Mutating a nanobody against bacterial single-stranded DNA-binding protein

Target, single-stranded DNA-binding protein: MLNKAMLIGRLGAAPEIRYTQSGIPVATFQIATNERWTNKDGGKEERTEWHRIVVWNQLAEICEKHLNKGKLVYIEGPIRTREYQDKEGNTKRITEVVARNMQMLDRAGDGRKEEVPPPAEDDIPF

Starting nanobody (VHH): QVQLQESGGGLVQAGGSLRLSCAAAGRTSSLKSMGWFRQAPGKEREFVGTMFLSLDSTYYADSVKGRFIISRDNAKNTVYLQMNSLKPEDTAVYYCAANEGYSTEREYYDYWGQGTQVTVSS

Backbone model:
Amino acid sequence: MLNKAMLIGRLGAAPEIRYTQSGIPVATFQIATNERWTNKDGGKEERTEWHRIVVWNQLAEICEKHLNKGKLVYIEGPIRTREYQDKEGNTKRITEVVARNMQMLDRAGDGRKEEVPPPAEDDIPF
Amino acid sequence: QVQLQESGGGLVQAGGSLRLSCAAAGRTSSLKSMGWFRQAPGKEREFVGTMFLSLDSTYYADSVKGRFIISRDNAKNTVYLQMNSLKPEDTAVYYCAANEGYSTEREYYDYWGQGTQVTVSS
Repeated sequence: MLNKAMLIGRLGAAPEIRYTQSGIPVATFQIATNERWTNKDGGKEERTEWHRIVVWNQLAEICEKHLNKGKLVYIEGPIRTREYQDKEGNTKRITEVVARNMQMLDRAGDGRKEEVPPPAEDDIPF
Repeated sequence: QVQLQESGGGLVQAGGSLRLSCAAAGRTSSLKSMGWFRQAPGKEREFVGTMFLSLDSTYYADSVKGRFIISRDNAKNTVYLQMNSLKPEDTAVYYCAANEGYSTEREYYDYWGQGTQVTVSS
């Protein structure tokens, strides 16, 4: 069986790091990927897809220390879909990539500023 | 373009200690993770511990946590595995491994040493 996503994208905001009750670090962030195409009327279309990344243990601390808004990264790891209840008690579904490998792809000194819409902000348990 | 060479393996009595060394040569500036895996006879190669070089931070498998310590000497491009309170279950071939990204998973380690045997007698 194989479960692996491979993504290259830019962070929408700096990673958020939190700790479990037992002290295990977990970092979360979103990366954007862009897709462009020509529709049937000849018009140009573009879509931005946001991917929620979850990182555990020491790799979480590496991500928090070295990644920031706009950073270009390679992320590889399994896809996980789970349910949770929001603050109003509604059941929601979330799809995440649990990063097992991360590489930074920006050159040193590449200070590219990219306009990225803010990600949705709910308290999502991990 | 990176070569890894382990040393320090051998026979040791249960409860004893042993220190392994891994020297890296070649284009070592690209490395982000350097660590240790081991393979016991008839078993899969398993993660022991790694150092994320940018922060000098370490991460260990639960089976060795508290007994094994990874350290390094930046001037010599060498990573060490200090193994304390050794058990017969620690008997394995120990491999040094390195990666240009940040990972603890075997499949993401691109550079490997040839291994050094550690045998812990009861």

The site combines a helical patch of the target, from Q58 to H66, with strands carrying E76 and the stretch from R100 to M104. The binder's CDR2 loop faces the helical patch, while CDR3 lies along the strands. Residues are numbered sequentially along each chain, without an antibody scheme, and mutations are always in the binder. Every structure here, and every gain or loss in binding, is computed rather than measured.

1. Binder Y102 rests against target L59, I62, M102 and M104, and its backbone hydrogen-bonds to that of M102. What does Y102D do?

Prediction: Computed binding goes down, and the starting design remains the current lead. The candidate cannot be placed reliably, probably because a short, charged side chain suits this hydrophobic patch poorly.

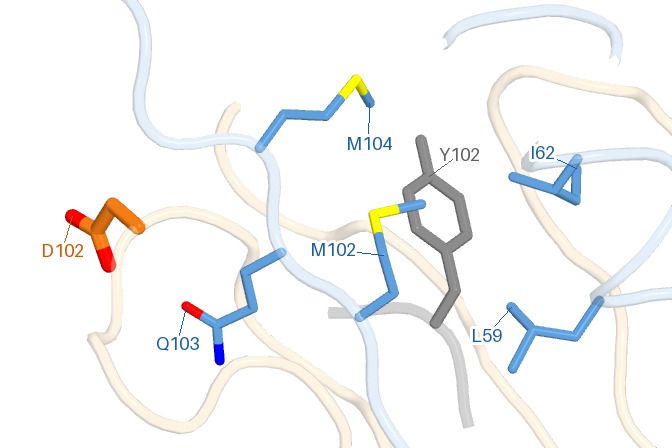
Y102D laid onto the earlier pose near target L59, I62, M102 and M104, with the old side chain gray, the new one orange and target residues blue. Dashes in these pictures mark polar contacts in a single prediction; the text follows the consensus of the predictions, so the two can differ.

2. Binder S54 hydrogen-bonds to target H66, binder E105 lies against target R100, and binder Y108 contacts target E76, R100 and N101. How do S54D, E105I and Y108E fare together?

Prediction: Predicted affinity increases, making this the current lead. D54 has no steady contact, while I105 stays against target R100. E108 touches target R100 and hydrogen-bonds to N101, though it sits near the negative E76. Binder Y102 gains a backbone hydrogen bond to target N101 and loses contact with I62. The new bonds may outweigh the repulsion, but no single mutation can be credited.

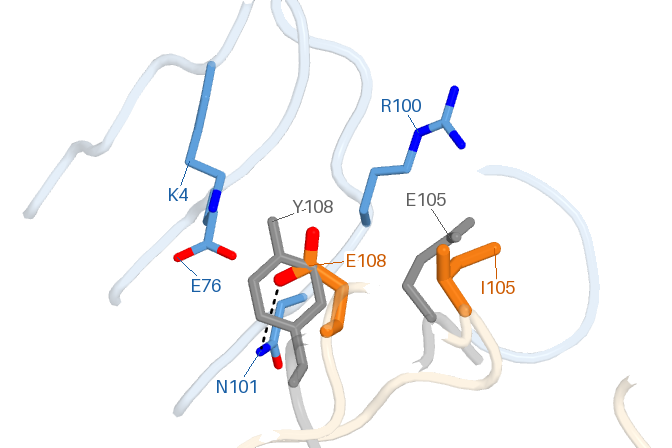
Y108E and E105I with target K4, E76, R100 and N101.

3. Binder N99 hydrogen-bonds to target N101, binder E100 grazes target Q103, and binder I105 leans on target R100. What follows from N99Y, E100S and I105Y?

Prediction: The candidate is far less likely to bind, by the model, and is dropped. No dependable bound arrangement emerges. Swapping a compact hydrogen-bonding group at position 99 for a ring could contribute, though the three effects cannot be separated.

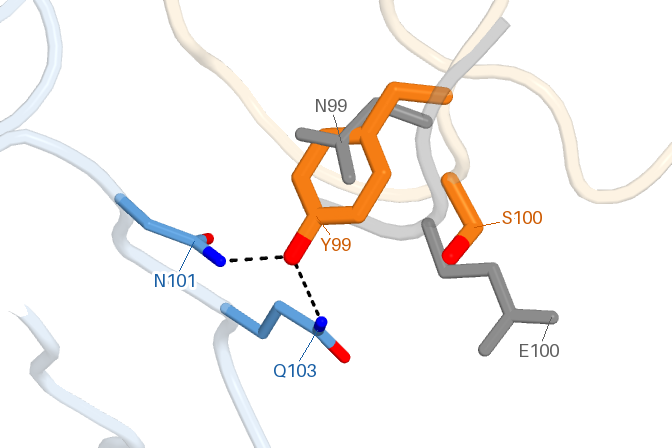
N99Y and E100S beside target N101 and Q103.

4. Binder I105 sits against target R100. What happens with I105W alone?

Prediction: Computed binding goes up, and the mutation joins the current lead. W105 also meets target R100, and binder E108 now presses against target E76. A broad indole ring plausibly covers more of the arginine than isoleucine does.

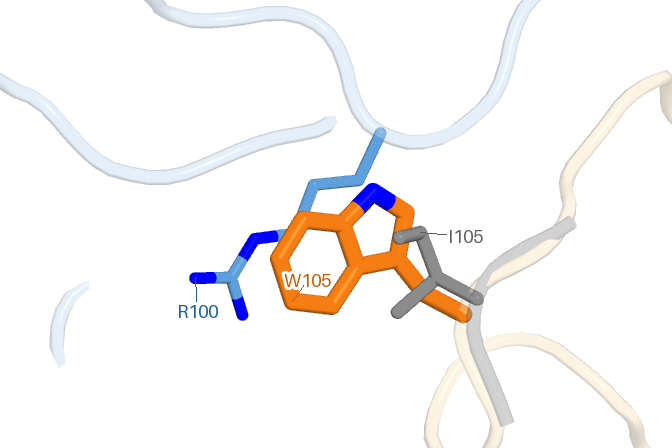
I105W next to target R100.

5. Binder S57 brushes target Q58 and I62, and binder E100 brushes target Q103. Binder S103 hydrogen-bonds to the backbone of target R100 and touches N101. What is the effect of S57H, E100T and S103Y?

Prediction: Predicted affinity decreases sharply, so the current lead stands. The model finds no convincing placement. One suspect is S103Y, since tyrosine is probably too long to reproduce serine's close approach to the target backbone.

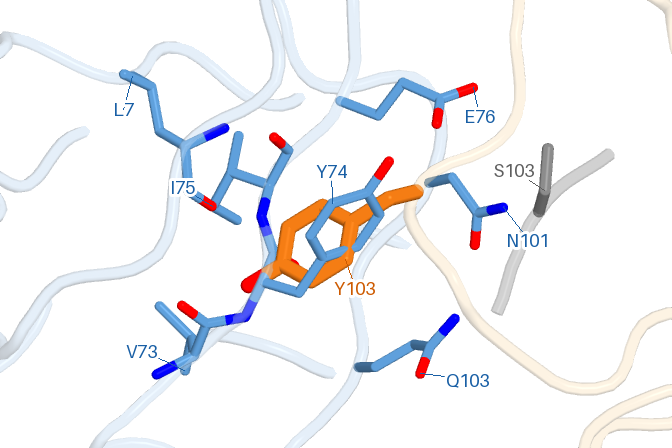
S103Y laid onto the earlier pose, among target residues including Y74, E76, N101 and Q103.

6. Binder Y102 now contacts target M102 and M104, while its backbone hydrogen-bonds to N101 and M102. How does removing its hydroxyl, with Y102F, affect binding?

Prediction: By the model, this candidate is less likely to bind, and tyrosine stays. F102 keeps the same contacts, although binder E108 no longer presses against target E76. These contacts do not clearly explain the loss.

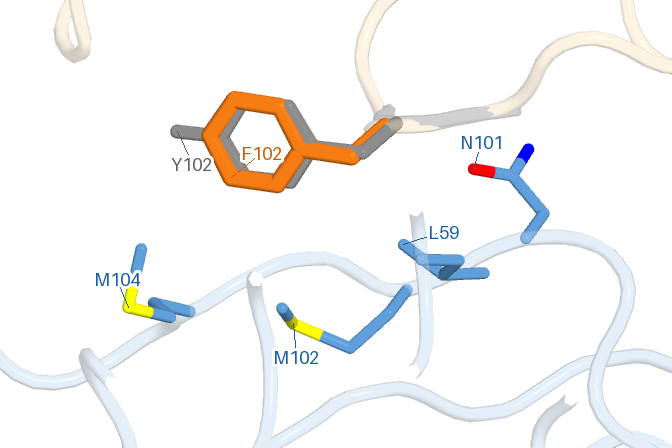
Y102F with target L59, N101, M102 and M104.

7. Binder E100 skims target Q103, binder Y102 holds target N101, M102 and M104, and binder W105 covers target R100. What comes of E100L, Y102L and W105D?

Prediction: Computed binding goes down steeply, and the set is discarded. Without a trustworthy complex, the cause is uncertain. Aspartate at 105 might attract the arginine, but it gives up a nonpolar surface that may matter more.

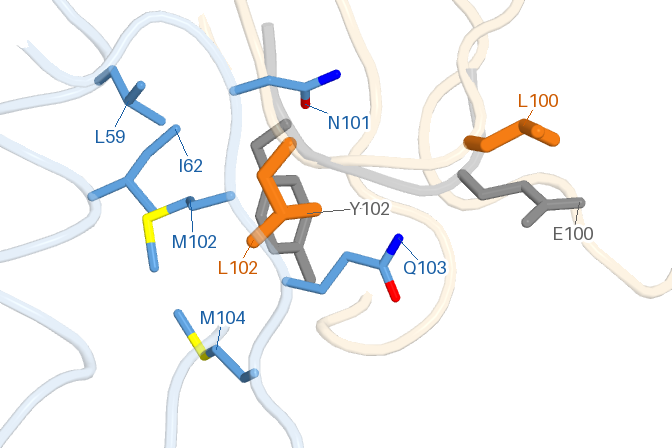
Y102L and E100L near target L59, I62 and N101 through M104.

8. Binder G101 makes only glancing contact with target N101, M102 and Q103. What does adding a small side chain, with G101S, do?

Prediction: There is a large decrease in predicted affinity, and glycine is retained. The candidate has no well-defined position on the target. The loop may need glycine's unusual backbone angles, or there may be no room for a side chain so near the strand.

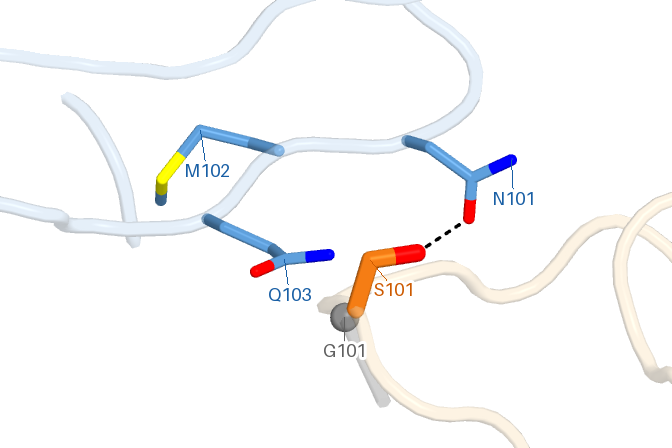
G101S alongside target N101, M102 and Q103.

9. Binder L55 nestles against target I62 and H66. How does its isomer perform in L55I?

Prediction: Computed binding goes down, leaving leucine in place. I55 reaches the same target residues, so the contacts offer no explanation. Branching closer to the backbone may simply fit less well.

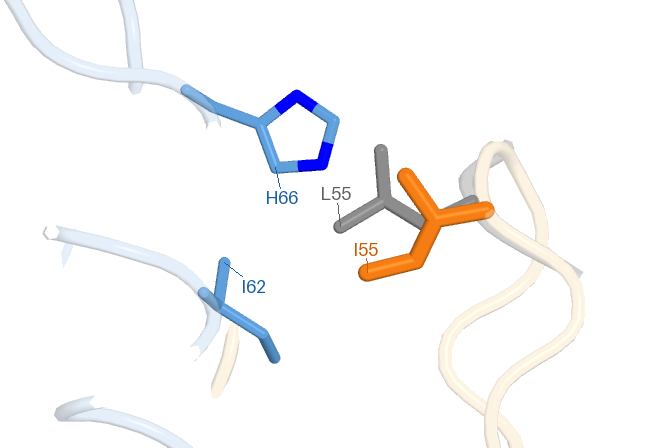
L55I with target I62 and H66.

10. Binder Y59 lies against target Q58. What is the result of Y59A?

Prediction: The candidate is more likely to bind, by the model, and becomes the current lead. A59 still touches target Q58, which gains a hydrogen bond to the backbone of binder Y60 and loses contact with binder F52. Removing the ring may let the glutamine reach a polar partner on the binder's main chain.

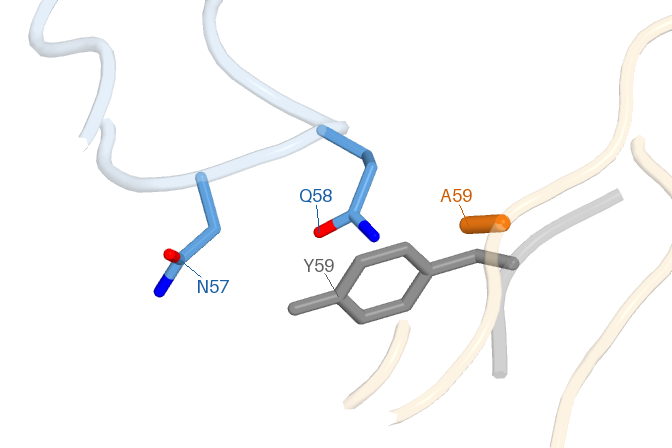
Y59A beside target N57 and Q58.

11. Binder L55 now contacts target I62, H66 and M104, binder S57 just reaches target I62, and binder Y102 engages target N101, M102 and M104. How do L55I, S57G and Y102T fare?

Prediction: Predicted affinity decreases greatly, and none is kept. No reliable complex is modelled. L55I is already unfavorable alone, and threonine at 102 may be too short to cover the target's methionines.

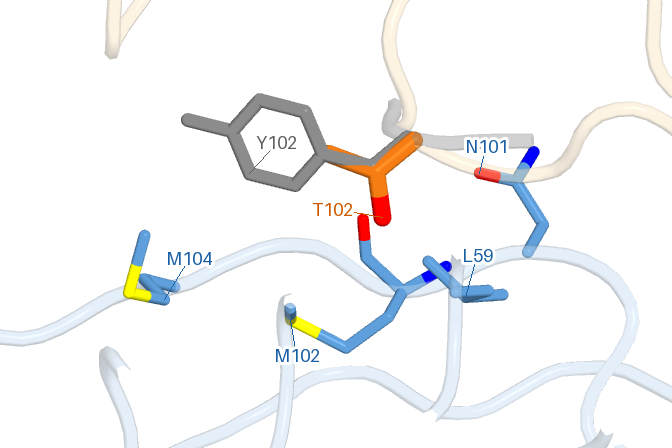
Y102T laid onto the earlier pose, with target L59, N101, M102 and M104.

12. Binder F52 touches target I62, and binder Y102 lies along target N101, M102 and M104. Binder E108 contacts target E76 and R100 and hydrogen-bonds to N101. What do F52R, Y102N and E108Q do?

Prediction: The model makes this candidate much less likely to bind, so the current lead is unchanged. Its placement is unresolved. Putting polar groups at two hydrophobic contacts plausibly costs more than any relief of repulsion near target E76.

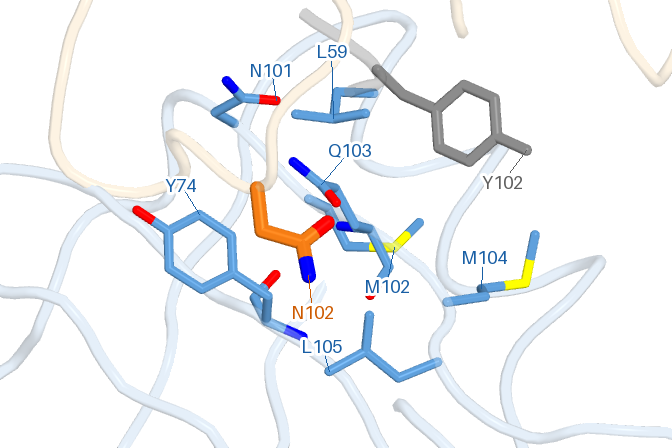
Y102N laid onto the earlier pose, near target L59, Y74 and N101 through L105.

13. Binder S57 grazes target I62, binder Y102 meets target N101, M102 and M104, and binder W105 rests on target R100. What happens with S57D, Y102L and W105I?

Prediction: Computed binding goes up, and all three enter the current lead. D57 forms a salt bridge with target K65, hydrogen-bonds to H66 and lies against I62 and H66. L102 and I105 preserve their predecessors' contacts. Binder F52 reaches target L59, the backbone of binder E100 hydrogen-bonds to target Q103, and binder E108 forms a salt bridge with target R100, while binder L55 leaves target I62. The aspartate is a plausible source of the gain, but its effect is not isolated. Leucine is evidently tolerated at 102, so it probably does not explain candidate 7 by itself.

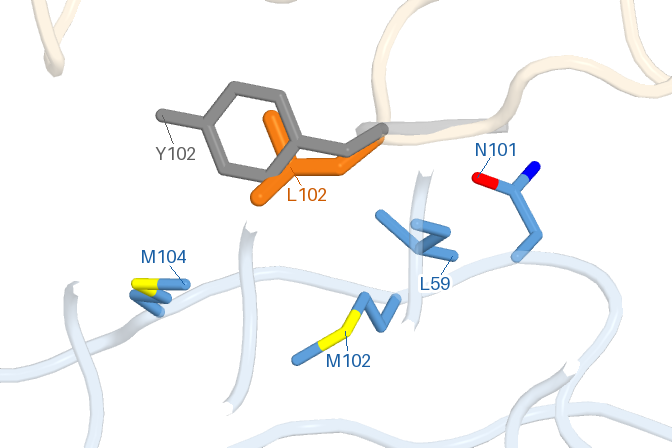
Y102L with target L59, N101, M102 and M104.

14. Binder E107 forms a salt bridge with target R100 in the current lead. What does E107W change?

Prediction: Predicted affinity decreases, and glutamate stays. W107 finds no lasting contact. Binder E108 also loses its salt bridge to target R100, and binder F52 parts from target L59. Charge pairing seems more useful here than bulk.

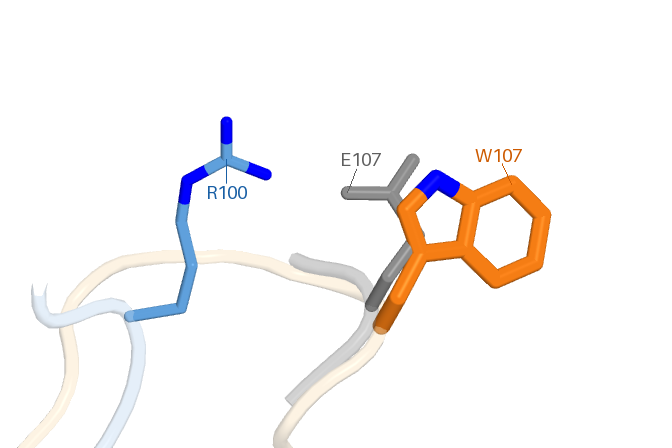
E107W near target R100.

15. Binder G101 lightly touches target N101, M102 and Q103. How does G101D fare?

Prediction: Computed binding goes down a long way, and the mutation is rejected. D101 forms a salt bridge with target R100, but the binder shifts. Binder L102 gains backbone pairing with target R100 and rests against L59 and N101, while binder F52 loses target L59 and binder L55 loses target H66 and M104. As with serine, a side chain here appears to disturb the loop's fit.

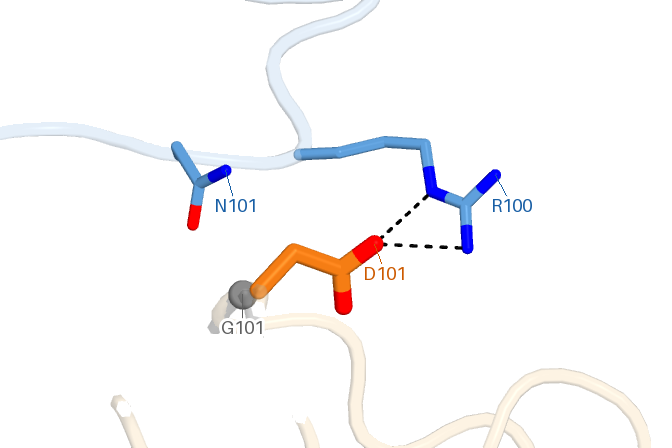
G101D with target R100 and N101, the old binder laid onto the new pose.

16. Binder N99 hydrogen-bonds to target N101, and binder L102 engages target N101, M102 and M104. Binder E108 bonds with target R100 and N101, close to the like-charged E76. What follows from N99T, L102F and E108K?

Prediction: This candidate is far less likely to bind, by the model, and is set aside. F102 keeps leucine's contacts, but T99 has no steady partner. K108 forms a salt bridge with target E76 and touches R100, yet sits near the positive K4. Binder F52, D57 and S103 lose contact with target L59, I62 and N101, respectively. The lost bonds to target R100 and N101 may outweigh the new charge pair.

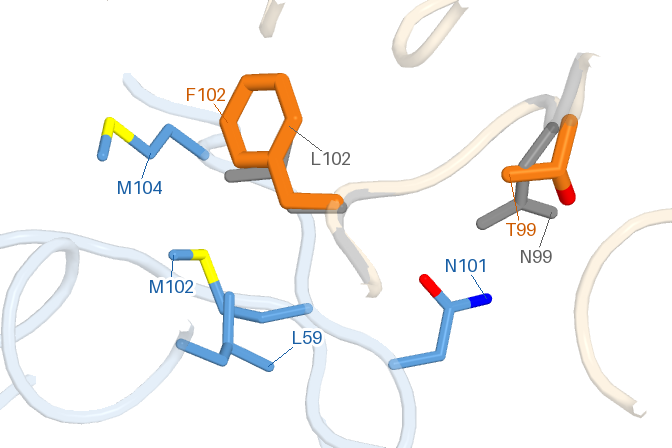
L102F and N99T with target L59, N101, M102 and M104.

The best design overall is candidate 13, which differs from the start by S54D, S57D, Y59A, Y102L, E105I and Y108E. Its predicted affinity is far higher than the starting design's, and its interface is modelled with confidence.

Final nanobody: QVQLQESGGGLVQAGGSLRLSCAAAGRTSSLKSMGWFRQAPGKEREFVGTMFLDLDDTAYADSVKGRFIISRDNAKNTVYLQMNSLKPEDTAVYYCAANEGLSTIREEYDYWGQGTQVTVSS

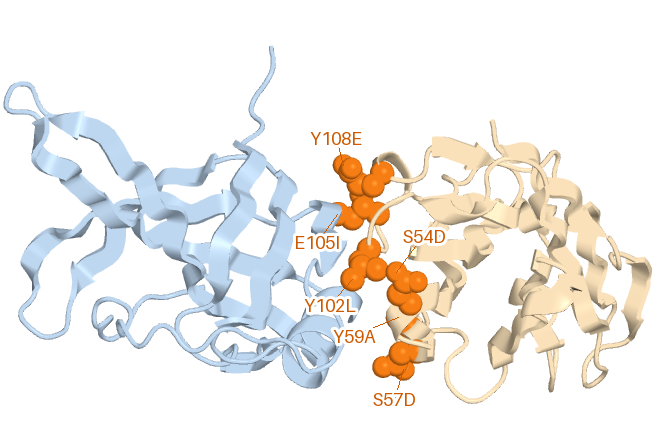
The whole final complex, with the target pale blue, the binder pale orange and side chains that differ from the start as orange spheres.

Along the target's strand, the predictions favor a CDR3 that pairs its backbone with target M102 and covers M102 and M104 with leucine or tyrosine at binder position 102. They favor glycine at 101, and the best design keeps binder N99 and S103 as compact hydrogen-bonding partners. Around target R100, they favor acidic residues at binder 107 and 108 and a hydrophobic one at 105, where tryptophan beats isoleucine in the only direct comparison.

At the helical patch, the favored combination has hydrophobic binder F52 and L55, a small residue at 59 beside target Q58, and aspartate at 57 facing target K65 and H66. Support for the choices at binder 52, 57, 99, 103 and 108 comes only from combined mutations and is therefore less certain.

The predictions argue against adding a side chain at binder 101, placing short polar residues or phenylalanine at 102, using isoleucine at 55, or trading the charge at 107 for bulk. They also suggest that a new salt bridge is a poor bargain when it displaces the surrounding hydrogen bonds and hydrophobic contacts.